Designing a minibinder against peptidase M15

The target is peptidase M15 from Prevotella intermedia, and the sequence used here may cover just one domain of the protein. The binding site spans short helices, strands and loops in the latter half of this chain, mixing aromatic and aliphatic side chains with charges of both signs.

Target sequence: MYTKLHSQKNTPFSQPLGKYFNLSELVASDTAKRNKIDNTPTKQVIENLTYLVKNILDPARQELGEPITITSGFRCRKLNTLVGGALYSKHIQGKAADIHIKSKEYGQKLFDILSKNKKVDTLLYEHNKLGTTWLHVSWNENPRNLCIRDYRV

Starting binder, 94 residues: MRLSEEELEREVLRRADRASPASLLAVLRAVRTGDPEVLASFFGIPPDSPRVEALLQFLGGDFDGIPPDPDESDAPVIREILRRRAEDIARILA

A model of the two together, with the target as the first chain:
Amino acid sequence: MYTKLHSQKNTPFSQPLGKYFNLSELVASDTAKRNKIDNTPTKQVIENLTYLVKNILDPARQELGEPITITSGFRCRKLNTLVGGALYSKHIQGKAADIHIKSKEYGQKLFDILSKNKKVDTLLYEHNKLGTTWLHVSWNENPRNLCIRDYRV
Amino acid sequence: MRLSEEELEREVLRRADRASPASLLAVLRAVRTGDPEVLASFFGIPPDSPRVEALLQFLGGDFDGIPPDPDESDAPVIREILRRRAEDIARILA
């Protein structure tokens, strides 16, 4: 009975979204796994992630000439709440990604590349109290190109 | 009596520029949690105004990149976001 009624499976996430990124890189979350949260994207979220990849991440990866590591992409509502995301976060829609920054030189170069892309709605270069850095990048239908670099840490 | 969008934009800029770090952090927290009282007070509108919900939706994406455990050292980034969005905020308030 139990095994017969359990028909849900994790959707394969290996499908490419563009030249350099597959779906798994944009939906993977260790926090979701640890908390048994299903972070499977909807069809609309996959379309939004595809736009993000093709119009923002792929061009940046190509120009940068180095790998881009996604630390957070799509977050379902439960996951978003758990990690302290905003009620109306673009991550919920699949319109945002957070990128690991391995060095100041890498971060400055990637920020400069992304800030010139007029399809970017927001771009934030941030630090936490532990000195960890990341870039947050998003798109929206009427992009405003809000680009802020914060070096306080 | 009614302020134009340009007058509203100037008022938003003044509020962002004069806000203490603690007030800016309170705005960030209000946007994250959907707290209408703090957001409405910051912009000088009634908390039951439908414009408060419009502001929450509009600003929610702009603060996404700020750490989940913010403190007053995040205030300059919050201020800059409000300044850069002042025209759009004014349009919502109009």
């Amino acid at each position: 009975m139990y095994t017969k009624l359990h028909s849900q499976k994790n959707t394969p996430f290996s499908q490419p979204l563009g030249k350099y990124f597959n779906l798994s890189e944009l939906v993977a979350s260790d926090t979701a796994k640890r908390n048994k949260i299903d972070n499977t994207p909807t069809k609309q979220v996959i379309e939004n992630l595809t736009y993000l990849v093709k119009n923002i991440l792929d061009p940046a990866r190509q120009e940068l000439g180095e790998p881009i590591t996604i630390t957070s992409g799509f977050r379902c509502r439960k996951l978003n709440t758990l990690v302290g995301g905003a009620l109306y976060s673009k991550h919920i829609q699949g319109k945002a990604a957070d990128i690991h920054i391995k060095s100041k030189e890498y971060g400055q170069k990637l920020f400069d590349i992304l800030s010139k892309n007029k399809k970017v709605d927001t771009l934030l270069y941030e630090h936490n109290k532990l000195g960890t850095t990341w870039l947050h990048v998003s798109w929206n239908e009427n992009p405003r190109n809000l680009c802020i670099r914060d070096y306080r840490v | 009596m009614r302020l134009s969008e340009e007058e509203l934009e100037r008022e938003v800029l003044r509020r962002a520029d004069r806000a203490s770090p603690a007030s800016l952090l309170a705005v960030l927290r209000a946007v994250r949690t959907g707290d209408p009282e703090v957001l409405a007070s910051f912009f000088g509108i009634p908390p039951d105004s439908p414009r408060v919900e419009a502001l929450l939706q509009f600003l929610g994406g702009d603060f996404d990149g700020i750490p989940p455990d913010p403190d007053e050292s995040d205030a300059p980034v919050i201020r800059e976001i409000l300044r850069r969005r002042a025209e759009d905020i004014a349009r919502i308030l109009a």

Every structure and binding outcome here is a computational prediction, with no experimental measurement behind it.

At the start, the binder's fourth helix lies against target Tyr88, the following loop passes target Trp134 and Lys129, and the fifth helix runs along the target's tail, from Arg144 to Arg152. Each candidate is made by editing the running best, initially the starting binder, and is compared with it.

The first candidate carries D74S, in the fifth helix, and predicted binding is stronger. Binder Asp74 forms a salt bridge with target Arg152, but also sits near the target's negatively charged Glu126 and Asp150. Neutral serine only grazes Arg152 and removes that charge conflict. The likely lesson is that a salt bridge can cost more than it returns in acidic surroundings. This becomes the running best.

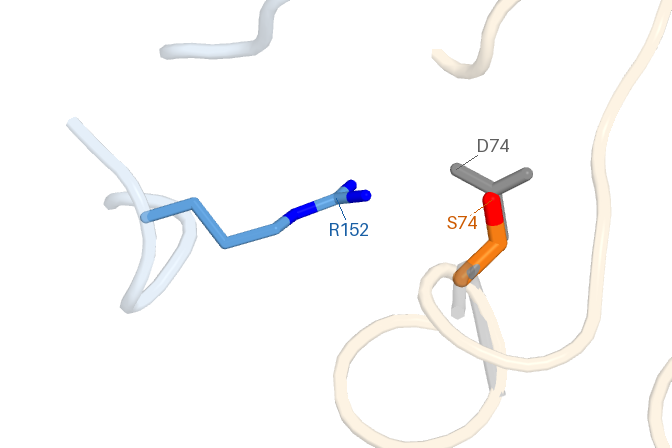
D74S is shown with target Arg152, with the old side chain in gray, the new one in orange and the target's residues in blue. Throughout, dashed lines are the polar contacts of just the one model drawn; the text follows the consensus of the predictions, so the two can differ.

With E53D, in the fourth helix, predicted binding is weaker. Binder Glu53 both hydrogen-bonds to target Tyr88 and rests against it. Aspartate, one methylene shorter, keeps the hydrogen bond but loses the packing, which may explain the decline. Contacts also shift around target Arg144, which loses binder Phe58 and Asp62, pairs with binder Asp88 and comes near the like-charged binder Arg91. Glu53 stays.

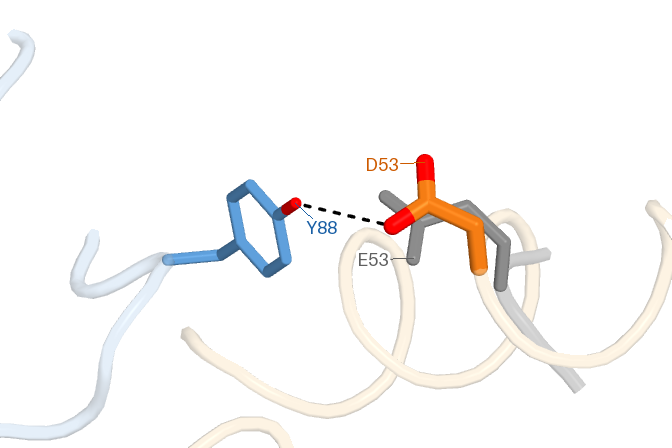
E53D is shown with target Tyr88.

P76M, in the fifth helix, gives weaker predicted binding. Binder Pro76 sits against target Tyr151, whereas methionine finds no lasting partner, and binder Val77 loses touch with target Asp150. A compact, rigid ring probably fits here better than a long, flexible chain. New contacts from binder Arg32 to the backbone of target Gly84, and from binder Asp69 to target Lys129, evidently do not compensate. The edit is dropped.

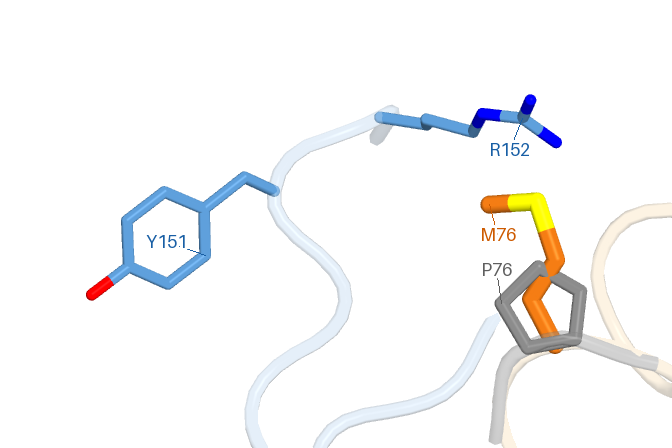
P76M is shown with target Tyr151 and Arg152.

The next candidate combines T33A, in the second helix, with G34D, in the adjoining loop, and predicted binding is much weaker. Beforehand, binder Thr33 has no consistent target contact and Gly34 just brushes target Leu87. Afterward, the binder cannot be placed reliably, so there are no new contacts to read. Losing glycine's backbone freedom might disturb nearby binder Arg32, whose backbone hydrogen-bonds to that of Leu87, but the two edits cannot be separated. Neither is kept.

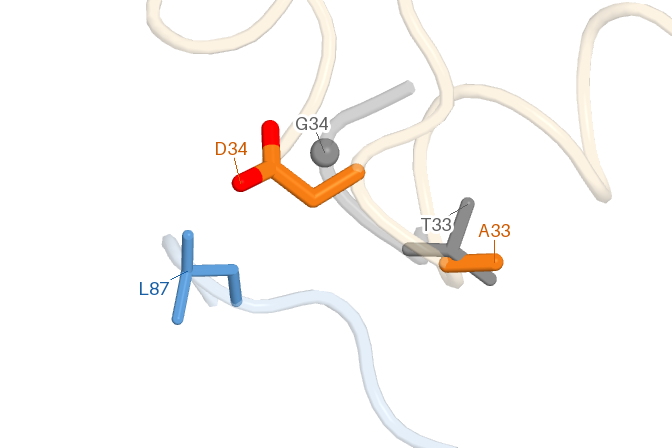
T33A and G34D are shown with target Leu87.

For S73D with R84H, both in the fifth helix, predicted binding is weaker. Binder Ser73 hydrogen-bonds to target Arg152, and aspartate replaces that bond with a salt bridge. Binder His84 keeps the old arginine's contact with target Leu146 and also reaches target Arg144. These contacts look reasonable and do not explain the loss, which could come from either edit. The running best is unchanged.

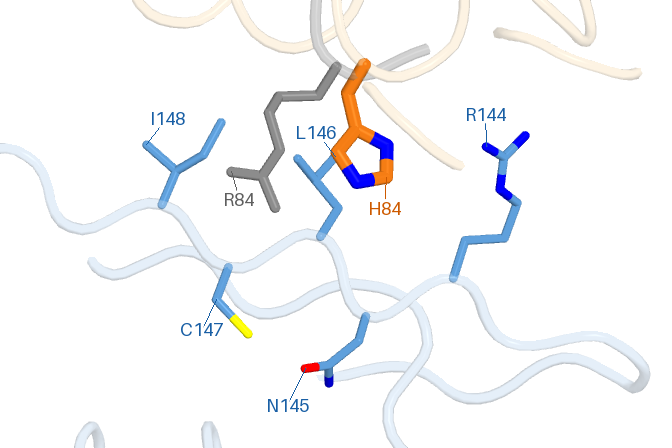
R84H is shown with the target stretch from Arg144 to Ile148.

D71Q, in the loop before the fifth helix, makes predicted binding much weaker. Binder Asp71 touches target Lys129 and forms a salt bridge with it, while uncharged glutamine keeps only the touch. Binder Asp69 takes up a bridge to that lysine and binder Asp62 gains a hydrogen bond to target Thr122, without rescuing the candidate. A negative charge at position 71 itself seems to matter, and the aspartate stays.

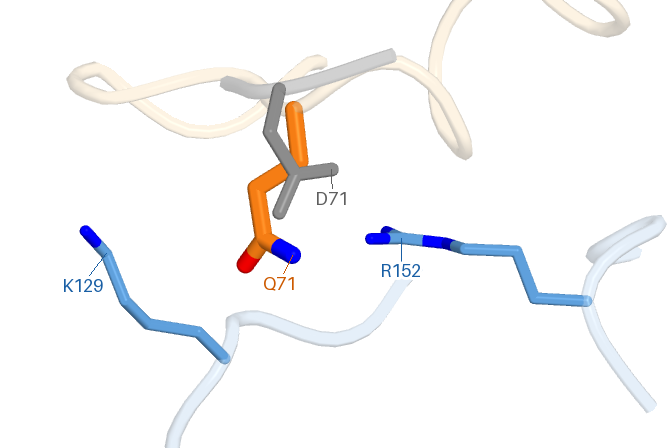
D71Q is shown with target Lys129 and Arg152.

When E53P, in the fourth helix, is paired with D88Q, in the fifth, predicted binding is far weaker. Binder Glu53 starts out hydrogen-bonded to and resting on target Tyr88, and binder Asp88 is in marginal contact with target Arg144. The edited binder has no dependable modelled placement. Proline cannot make glutamate's side-chain hydrogen bond and can distort a helix, while glutamine removes a charge that suits arginine, so either could contribute. Both are discarded.

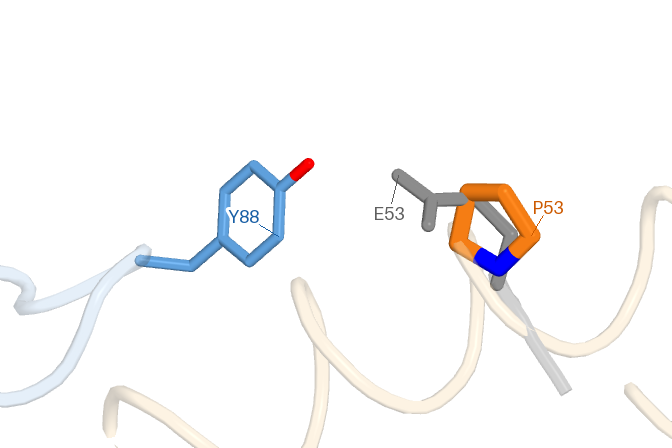
E53P is shown with target Tyr88.

Q57E, in the fourth helix, leaves predicted binding much weaker. Binder Gln57 and its replacement both lie against target Tyr88, and binder Val77 shifts from target Asp150 to Glu126. The contacts offer no clear cause. Glutamate is nearly the same shape as glutamine, so one possibility is the cost of shielding a charge from water beside an aromatic ring. Gln57 is retained.

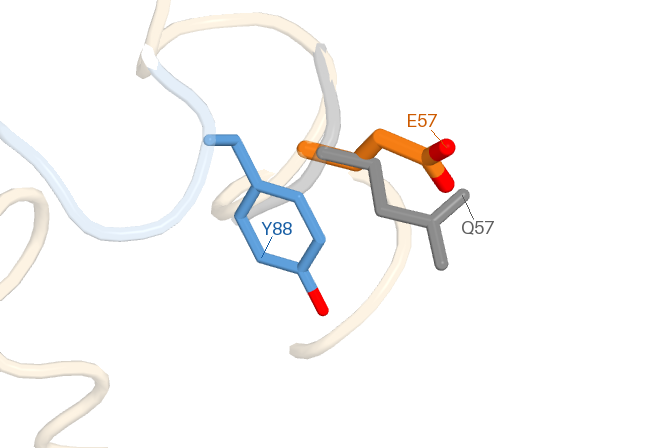
Q57E is shown with target Tyr88.

With S73G, in the fifth helix, predicted binding is stronger. Binder Ser73 touches and hydrogen-bonds to target Arg152, and glycine holds that residue through a backbone hydrogen bond. Binder Asp71 gains a salt bridge with the same arginine, although binder Pro67 loses contact with target Asn128. Removing the side chain may give Arg152 room to reach Asp71. The running best now carries D74S and S73G.

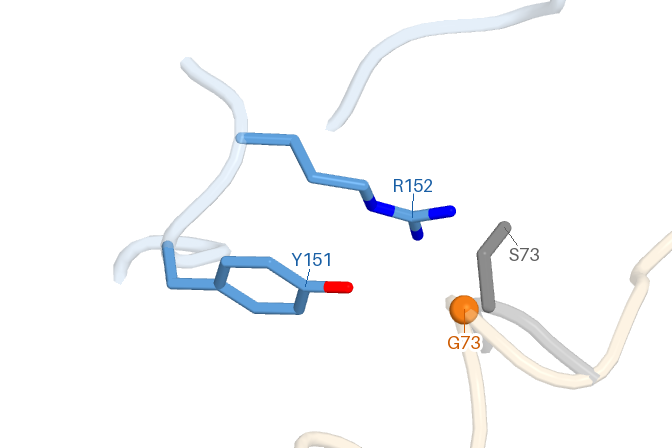
S73G is shown with target Tyr151 and Arg152.

Q57R, in the fourth helix, comes together with P68A, in the following loop, and predicted binding is far weaker. Binder Arg57 still lies against target Tyr88, and alanine at binder position 68 skims target Val83 just as proline does. These unchanged contacts leave the result unexplained. A larger, charged residue at 57 or a floppier loop could be responsible. Neither edit goes forward.

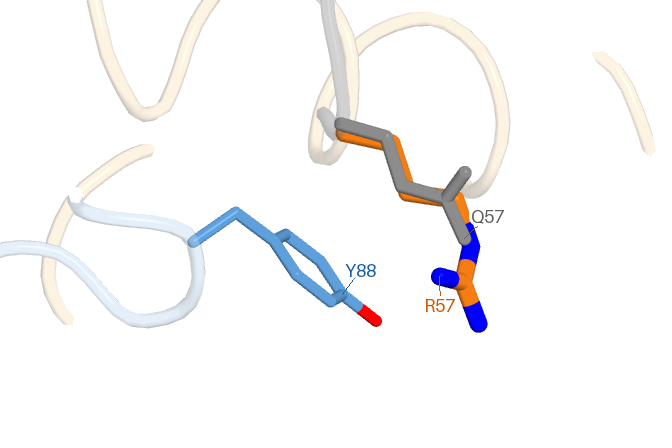
Q57R is shown with target Tyr88.

S74L and R85Y, both in the fifth helix, together give much weaker predicted binding. Leucine at binder position 74 presses against target Arg152, which serine hardly reaches. Binder Tyr85 keeps the old arginine's packing with target Arg144 and Leu146, and replaces a like-charge approach to Arg144 with a hydrogen bond. However, it loses the salt bridge and backbone hydrogen bond to target Asp121. Binder Asp64, Pro67 and Asp71 also lose contact with target His91, Glu126 and Lys129, respectively, though Pro67 regains target Asn128. Both the lost bridge and the added bulk at 74 are plausible causes. The pair is dropped.

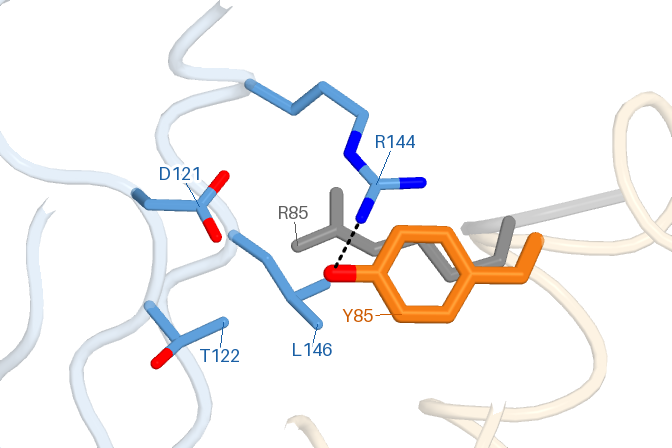
R85Y is shown with target Asp121, Thr122, Arg144 and Leu146.

For Q57M, in the fourth helix, predicted binding is much weaker. Methionine rests on target Tyr88 as glutamine does, and binder Pro67 moves from target Glu126 to Asn128. Acidic and nonpolar replacements have now each fared badly on their own, so added charge cannot be the whole explanation. Glutamine's neutral, polar amide may suit this spot, though the contacts do not show how. The running best stands.

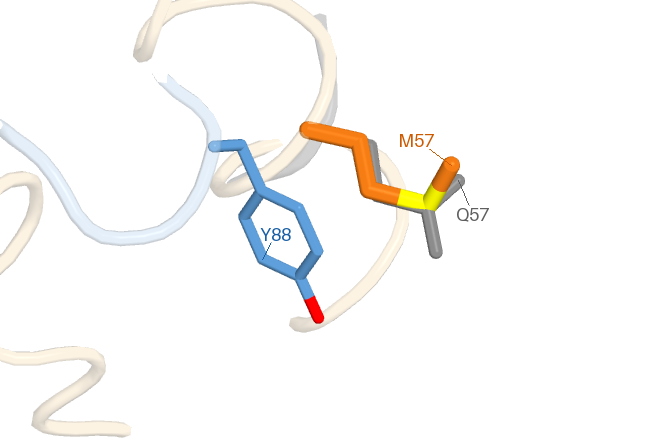
Q57M is shown with target Tyr88.

The combination of L8A, in the first helix, and I66L, in the loop after the fourth, yields stronger predicted binding. Binder position 8 has no regular target contact before or after. Binder Ile66 only brushes target Leu124, Glu126 and Trp134, whereas leucine settles against Leu124. Its branch point is farther from the backbone, which may improve the hydrophobic fit, though neither edit is tested alone. Meanwhile, target Arg144 loses contact with binder Phe58 and comes near binder Arg91. Both edits join the running best.

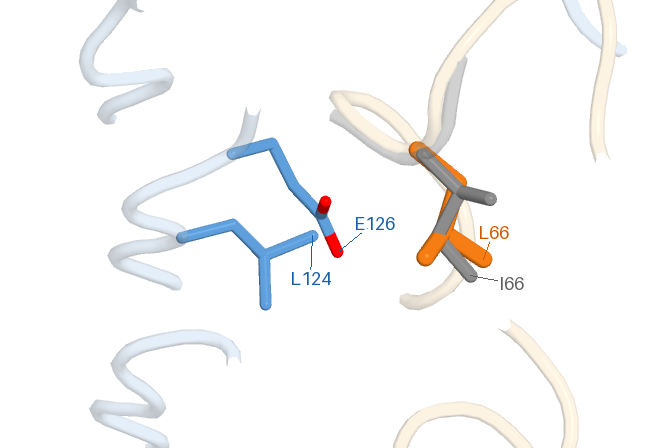
I66L is shown with target Leu124 and Glu126.

R85M, in the fifth helix, makes predicted binding far weaker. Binder Arg85 forms a salt bridge with target Asp121 while lying along target Arg144 and Leu146. With methionine, the binder's position on the target becomes too uncertain to interpret. Methionine can imitate arginine's hydrocarbon stem but not its charged tip, so this result, like the candidate containing R85Y, suggests that the bridge matters. Arg85 stays.

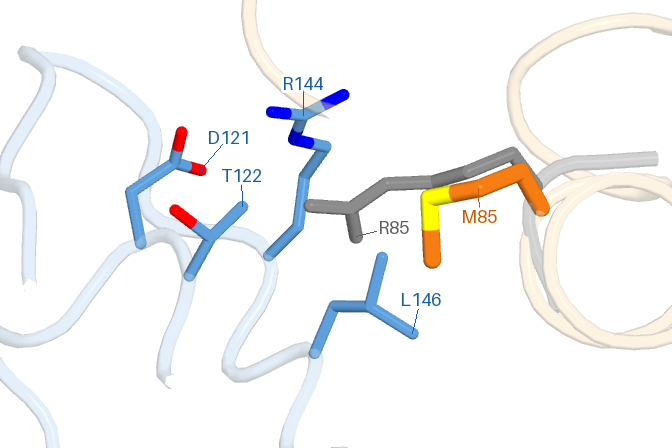
R85M is shown with target Asp121, Thr122, Arg144 and Leu146.

With R91K, in the fifth helix, predicted binding is essentially unchanged. Binder Arg91 sits near the like-charged target Arg144, whereas lysine makes no persistent target contact. Binder Arg84 also gains a hydrogen bond to the backbone of target Cys147. The apparent repulsion probably costs little, and the edit is not adopted.

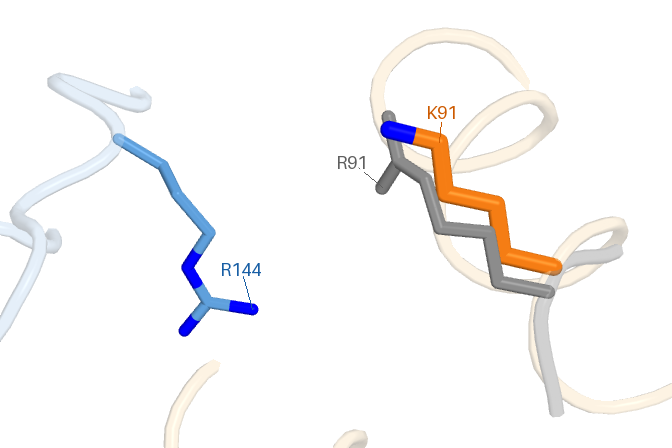
R91K is shown with target Arg144.

The best design overall carries L8A, I66L, S73G and D74S. Its predicted binding is much stronger than the starting binder's, and its interface is modelled with confidence.

Final binder: MRLSEEEAEREVLRRADRASPASLLAVLRAVRTGDPEVLASFFGIPPDSPRVEALLQFLGGDFDGLPPDPDEGSAPVIREILRRRAEDIARILA

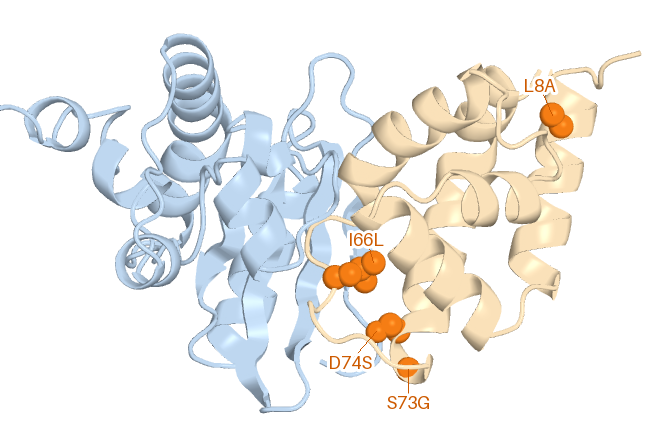
The final complex is shown with the target in pale blue, the binder in pale orange and the side chains that differ from the start as orange spheres.

For this target, the predictions favor charges placed at particular binder positions: Arg85 opposite target Asp121, and Asp71 beside target Lys129 and Arg152. They favor small, neutral residues nearby, with glycine at 73 and serine at 74, and proline at 76 against target Tyr151. Around target Tyr88, they prefer the reach of binder Glu53 and the neutral amide of binder Gln57. Leucine at binder position 66 appears to suit target Leu124, although that evidence is shared with L8A.

The modelled interface also rests on binder residues that are never edited, so their preferences remain open. These include Arg32 against target Ala86 and Leu87, Asp64 hydrogen-bonded to target Ser89 and Lys90, Gly65 hydrogen-bonded to target Trp134, and Ile81 against target Leu146. The predictions argue against neutralizing binder positions 71 or 85, shortening 53, replacing Gln57 or Pro76 with a merely plausible packing partner, and putting a negative charge at 74, close to target Glu126 and Asp150.